# Mutating a minibinder against Gp20

The binder covers two helices of Gp20, a protein from unclassified Caudoviricetes, and the short loop between them. Leucine, valine, methionine and isoleucine side chains form a hydrophobic strip there, bordered by charged and polar groups.

Target sequence: MSKVLDYESKRISKGLKLRMERQELKEDIDRLELVYSTMISLHNVCDPHISPIMDDLLTQTRSLRRRLSDVLVKIRKLEEE

Starting minibinder, 94 residues: VSLSFRLSRKSSSRASRRLARAALRTLKKHGITPESLKKEYPEEFEKAKKIIEEEAEKGGEVDAEKALKKALKENPILALIVVLLIALAVLASA

Computed backbone of the complex, before any changes:
Amino acid sequence: MSKVLDYESKRISKGLKLRMERQELKEDIDRLELVYSTMISLHNVCDPHISPIMDDLLTQTRSLRRRLSDVLVKIRKLEEE
Amino acid sequence: VSLSFRLSRKSSSRASRRLARAALRTLKKHGITPESLKKEYPEEFEKAKKIIEEEAEKGGEVDAEKALKKALKENPILALIVVLLIALAVLASA
Repeated sequence: MSKVLDYESKRISKGLKLRMERQELKEDIDRLELVYSTMISLHNVCDPHISPIMDDLLTQTRSLRRRLSDVLVKIRKLEEE
Repeated sequence: VSLSFRLSRKSSSRASRRLARAALRTLKKHGITPESLKKEYPEEFEKAKKIIEEEAEKGGEVDAEKALKKALKENPILALIVVLLIALAVLASA
């Protein structure tokens, strides 16, 4: 009995942590996309060689999207249990 | 709150100011303003100001690029504040 309740408590806690991480990743992705679009708008007023920064932004955004995909898979698996 | 750094020669043009104004309008539509970020992320806001001031003291147009590189290494919120401050500086340079 206590192990069943302990299992369900840990499952609920894990689900909450995953949903928080999902939201944080979505927000960070949105933020980096805004940084990207802002830098596109400002490129004529910044140093003319902003290309390396734009590549860094894209790389970080792709990394966050991969992490988000992994979190979504974990949430789906948890919901199927 | 005053930003003192050197921007590229084109930062003072009418076209550059129009682009900065459009960028700030887009940020505002997403709830990104100096007031909201200072209220929600006061520590990150002050850190972004210090990053820009330190890079501006090095006296180059590259300062804005280096400031953004530093911010990106830390977190996306800091990067967002840095580009907001850069856009504001473009408008102030008119």

Every structure and binding outcome here is computed, not measured. Gp20 residues are always marked "target"; all others belong to the binder. Each variant is built on the current lead, initially the starting design.

## 1. L91->A

L91, in helix 5, makes no steady target contact. Checked in silico, the mutation looks like an upgrade, and it is kept. A91 makes no steady contact either, but V90 now meets target L42, so the benefit may be indirect.

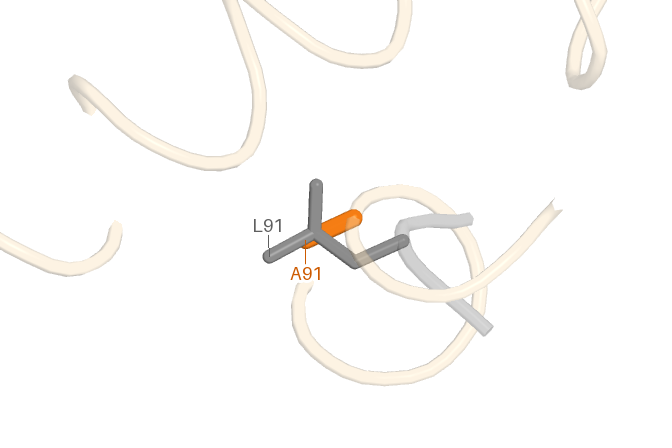
L91->A, with the old side chain gray and the new one orange; target residues, blue elsewhere, are too distant to draw. Only one of the repeated predictions is pictured each time, with dashes for its possible hydrogen bonds; the description keeps to bonds found in a majority of the models.

## 2. L72->Q

L72, in helix 4, rests against target D56, L57 and Q60, and its backbone hydrogen-bonds to the last. With glutamine in place, predicted engagement is far worse than for the current lead, so L72 stays. No reliable pose emerges; a polar amide probably suits the surface around target L57 poorly.

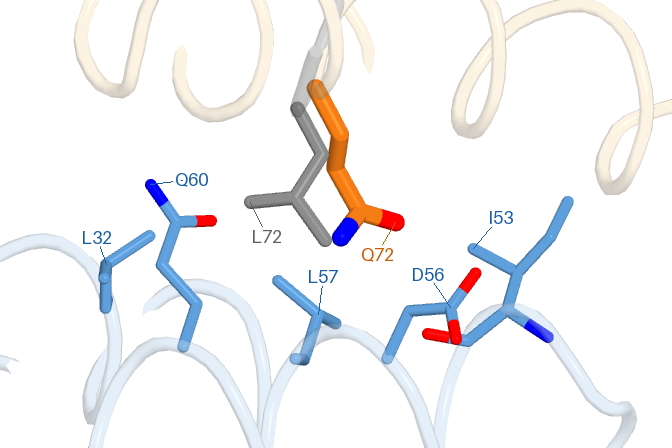
L72->Q beside target I53, D56, L57 and Q60.

## 3. E65->S

E65, in helix 4, touches target I53 and, in the starting design, lies near target D47. Predicted affinity increases, and serine is carried forward. S65 still touches target I53, so relief of repulsion between two acids is a plausible cause.

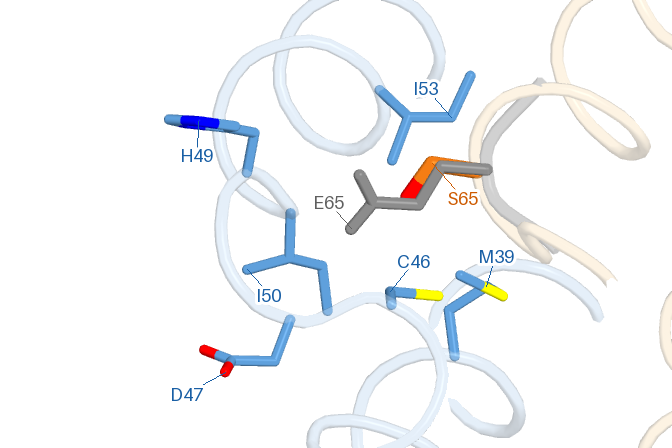
E65->S beside target D47, H49, I50 and I53.

## 4. L72->S

In the current lead, L72 contacts target I53 and L57. In silico, serine looks like a large downgrade and is discarded. The binder cannot be placed confidently, perhaps because serine is too small and polar to cover these hydrophobic residues.

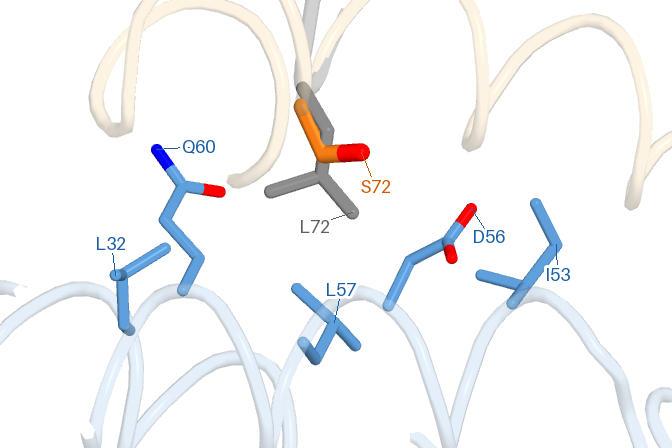
L72->S beside target I53, L57 and Q60.

## 5. I77->L + L78->V

In helix 5, I77 lies against target R31, while L78 has no steady partner on Gp20. With both mutations in place, predicted engagement is better, and both are kept. L77 still meets target R31 and V78 stays off the interface. The contacts do not explain the gain, and neither mutation can be credited alone.

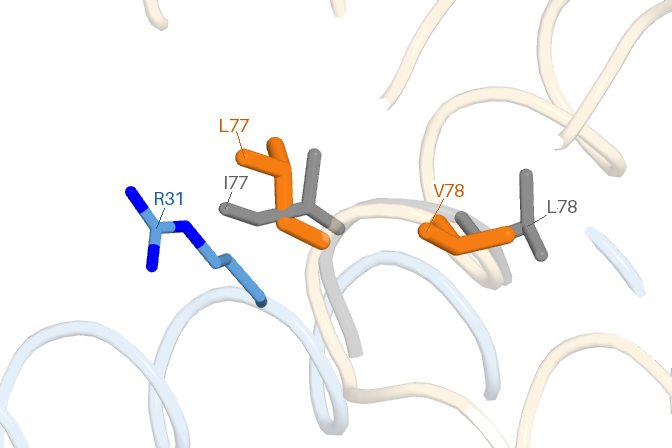
I77->L + L78->V with target R31.

## 6. L80->F

L80, in helix 5, sits against target R31 and V35. Predicted affinity decreases sharply, and leucine is retained. The variant has no dependable pose, suggesting that the site cannot accommodate a bulky, rigid ring.

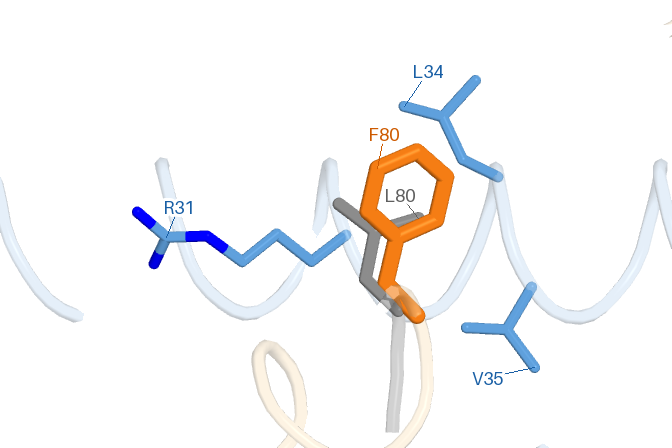
L80->F beside target R31, L34 and V35.

## 7. S11->A

The loop residue S11 has no steady target contact in the current lead. In silico, alanine looks like a wash and is not adopted. A11 touches target V45, but one methyl group at the periphery apparently adds little.

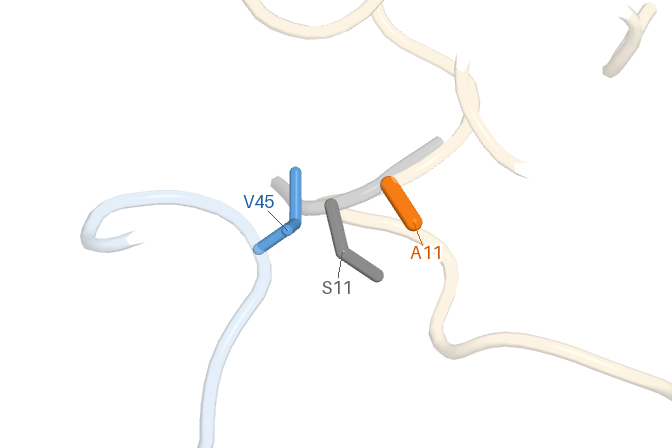
S11->A with target V45.

## 8. P76->S + L77->I

In helix 5, P76 contacts target D28 and L32, and L77 contacts target R31. With both mutations in place, Gp20 is predicted to be engaged about as well as by the current lead, which stands.

S76 hydrogen-bonds to target D28 and R31 and touches target L32, while I77 still meets target R31. However, Y41 loses its hydrogen bond to target R31, and L72 its contact with target Q60. Gains and losses may cancel.

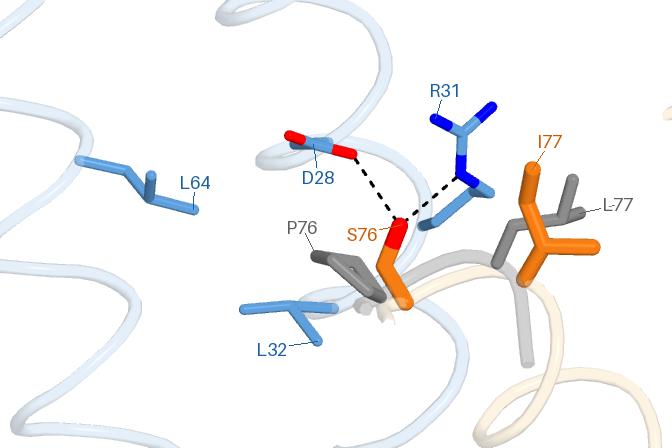
P76->S + L77->I beside target D28, R31 and L32.

## 9. V90->I

V90, in helix 5, leans on target L42. Predicted affinity is roughly maintained, and valine stays. I90 reaches the same leucine while I86 loses touch with it, so the larger side chain may merely trade one contact for another.

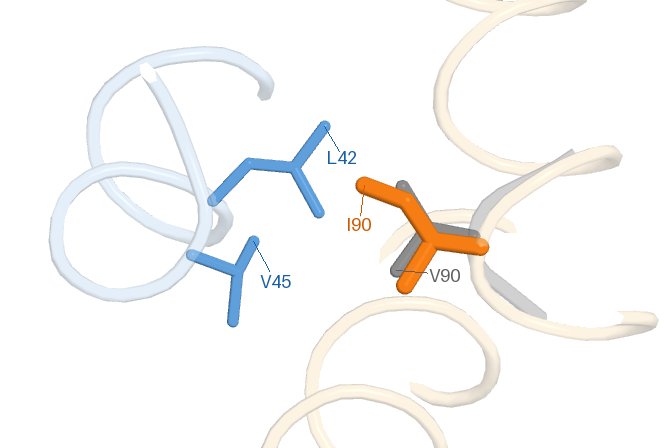
V90->I beside target L42 and V45.

## 10. L72->I

L72 now contacts target L57 and Q60. Checked in silico, isoleucine looks like a downgrade and is dropped. I72 reaches only target L57, and I86 and A87 both lose target L42. Hydrophobicity may explain why isoleucine costs less than glutamine or serine, while its branching near the backbone probably fits less well than leucine.

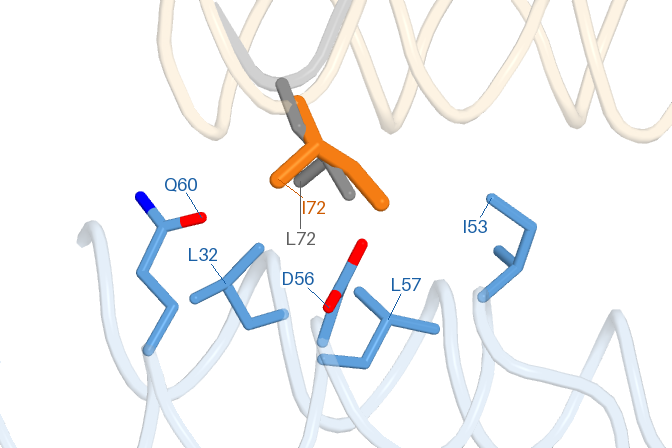
L72->I beside target I53, L57 and Q60.

## 11. Y41->L

From a loop, Y41 hydrogen-bonds to target R31. With leucine in place, predicted engagement is far worse, so tyrosine remains. L41 makes no steady target contact, probably because it lacks both the reach and the hydroxyl needed to meet the arginine.

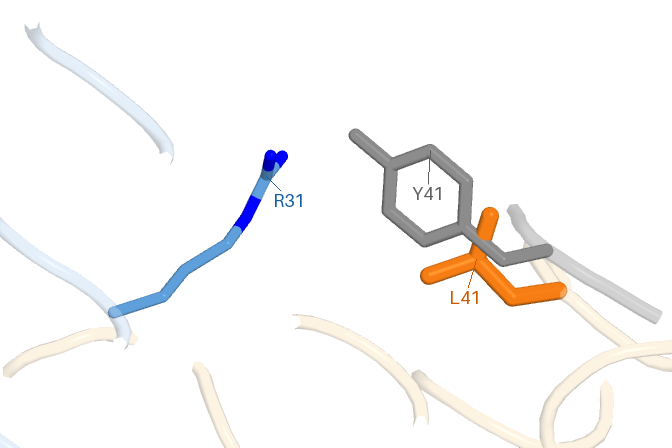
Y41->L with target R31.

## 12. S8->E + L68->R

S8, in a loop, has no steady target contact in the current lead; L68, in helix 4, nestles among target V35, M39 and I53. Predicted affinity decreases greatly, and neither mutation is kept. No trustworthy pose is found. Burying arginine's charge in a hydrophobic patch is the likelier cause, although neither mutation is tested alone.

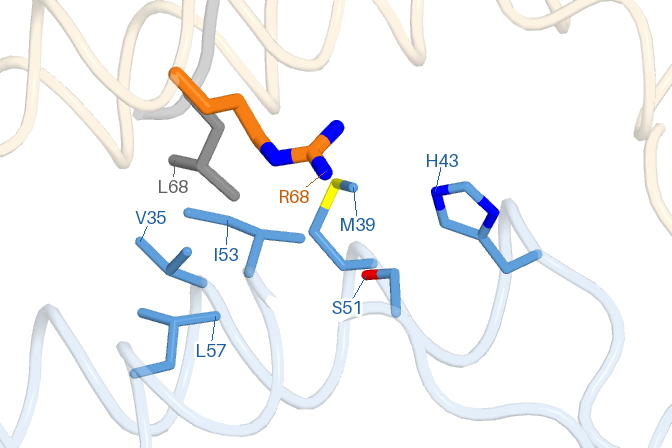
L68->R laid onto the earlier design's pose, beside target V35, M39 and I53.

## 13. L80->I + I86->V

Along helix 5, L80 contacts target R31 and V35, and I86 contacts target L42. In silico, the pair looks like a large downgrade and is rejected. The binder's placement becomes uncertain. Altered branching at position 80, shorter reach at 86, or both could be responsible.

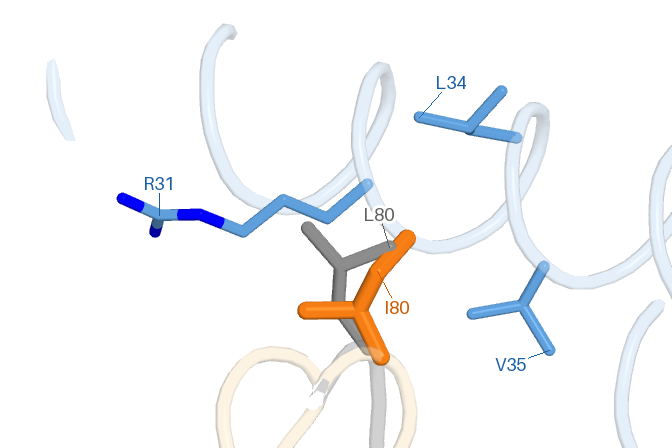
L80->I beside target R31, L34 and V35.

## 14. D63->R

D63, in the loop before helix 4, has no steady target contact. With arginine in place, Gp20 is predicted to be engaged better, and this variant becomes the current lead.

R63 only grazes target D47, while S65 gains contacts with target H49 and I50, and L68 loses target V35. Charges interact without close packing, so replacing a negative charge with a positive one near the target's aspartate may account for the gain.

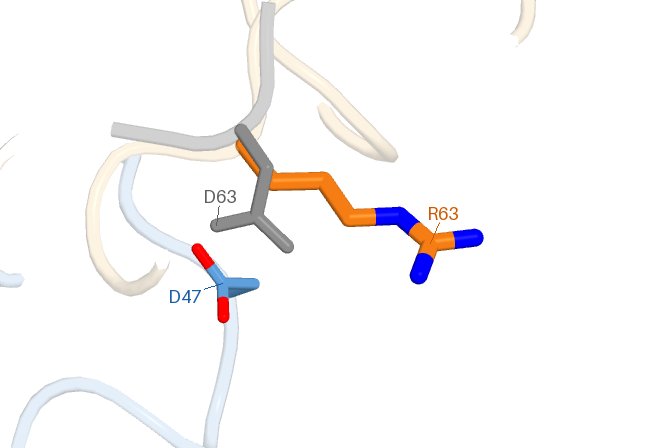
D63->R with target D47.

## 15. A79->V

A79, in helix 5, just brushes target V35. Predicted affinity decreases, and alanine stays. V79 makes fuller contact with target V35, and the L72 backbone hydrogen-bonds to target Q60, but I86 loses target L42. The added bulk may nudge helix 5 out of position.

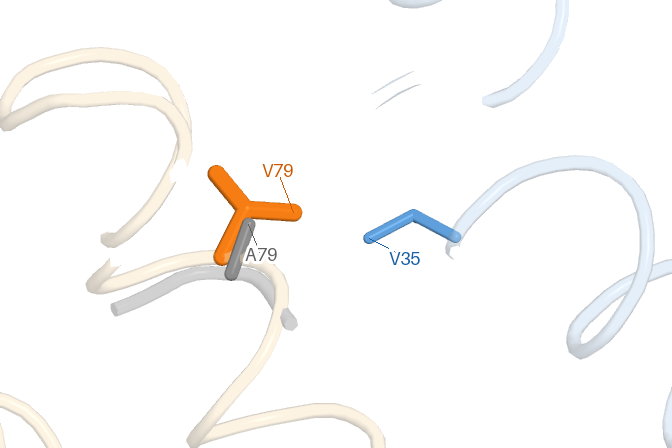
A79->V with target V35.

## 16. L19->S

L19, in helix 1, makes only glancing contact with target S41. In silico, serine looks like a wash, leaving the current lead unchanged. S19 settles against target S41, which suggests that this polar edge has little need of a large hydrophobic side chain.

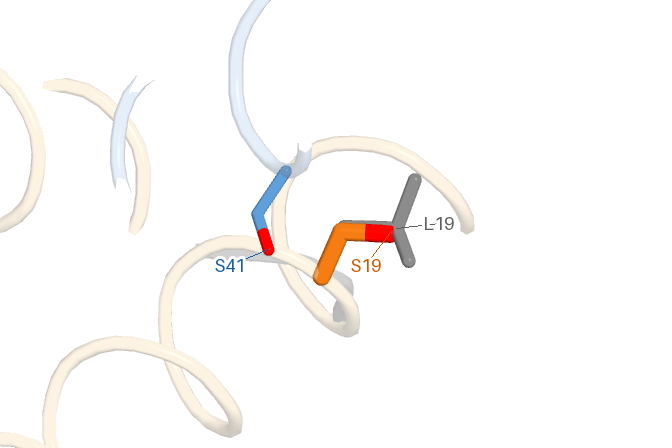
L19->S with target S41.

## 17. L19->N

The same leucine, skimming target S41, now becomes asparagine. With it in place, predicted engagement is about equal to that of the current lead, which is retained. N19 lightly touches target S41 and N44, S8 hydrogen-bonds to the backbone of target V45, and S11 contacts that valine. These peripheral contacts seem to count for little.

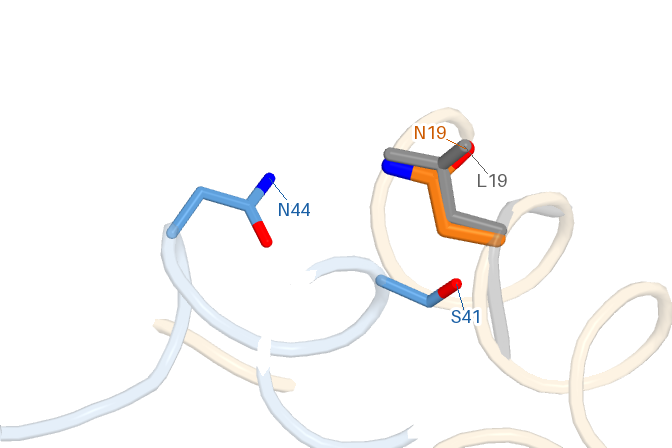
L19->N beside target S41 and N44.

## 18. S65->L

S65 now hydrogen-bonds to target D47 through both backbone and side chain, and touches target H49 and I50. Predicted affinity decreases, so serine is kept.

L65 contacts target H49, I50 and I53, and L68 regains target V35, but the bonds to target D47 vanish and I86 loses target L42. The added hydrophobic contact apparently cannot repay these losses.

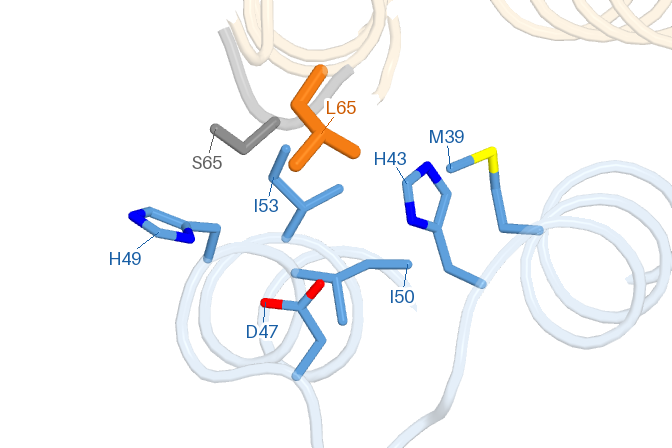
S65->L beside target D47, H49, I50 and I53.

## What Gp20 wants from a binder

The best design carries D63->R + E65->S + I77->L + L78->V + L91->A. Its interface is confidently modelled, and its predicted binding is far better than the starting design's.

Final sequence: VSLSFRLSRKSSSRASRRLARAALRTLKKHGITPESLKKEYPEEFEKAKKIIEEEAEKGGEVRASKALKKALKENPLVALIVVLLIALAVAASA

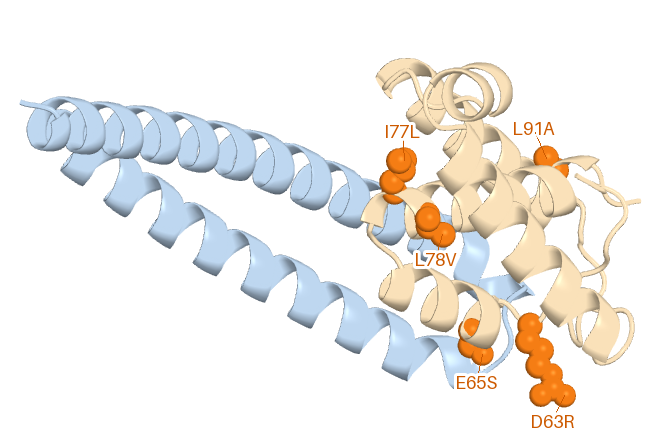
The final complex, with Gp20 pale blue, the binder pale orange and side chains that differ from the start as orange spheres.

The predictions favor a closely fitted hydrophobic face on helices 4 and 5. L68 covers target M39 and I53, L72 meets target L57 and Q60, and L80 meets target R31, L34 and V35. V83 lies against target V35, T38 and M39, while I86, A87 and V90 gather around target L42. Leucine is preferred over the replacements tried at 72 and 80, and alanine over the larger residues at 79 and 91.

At the borders, the predictions favor partners for the target's charges: tyrosine at 41 for target R31, and serine at 65 with arginine at 63 for target D47. Positions 11, 19 and 90 tolerate the substitutions tried. The predictions argue against polar or beta-branched residues at 72, phenylalanine at 80, losing the Y41 hydrogen bond, acids near target D47 and, less certainly, a charge at 68.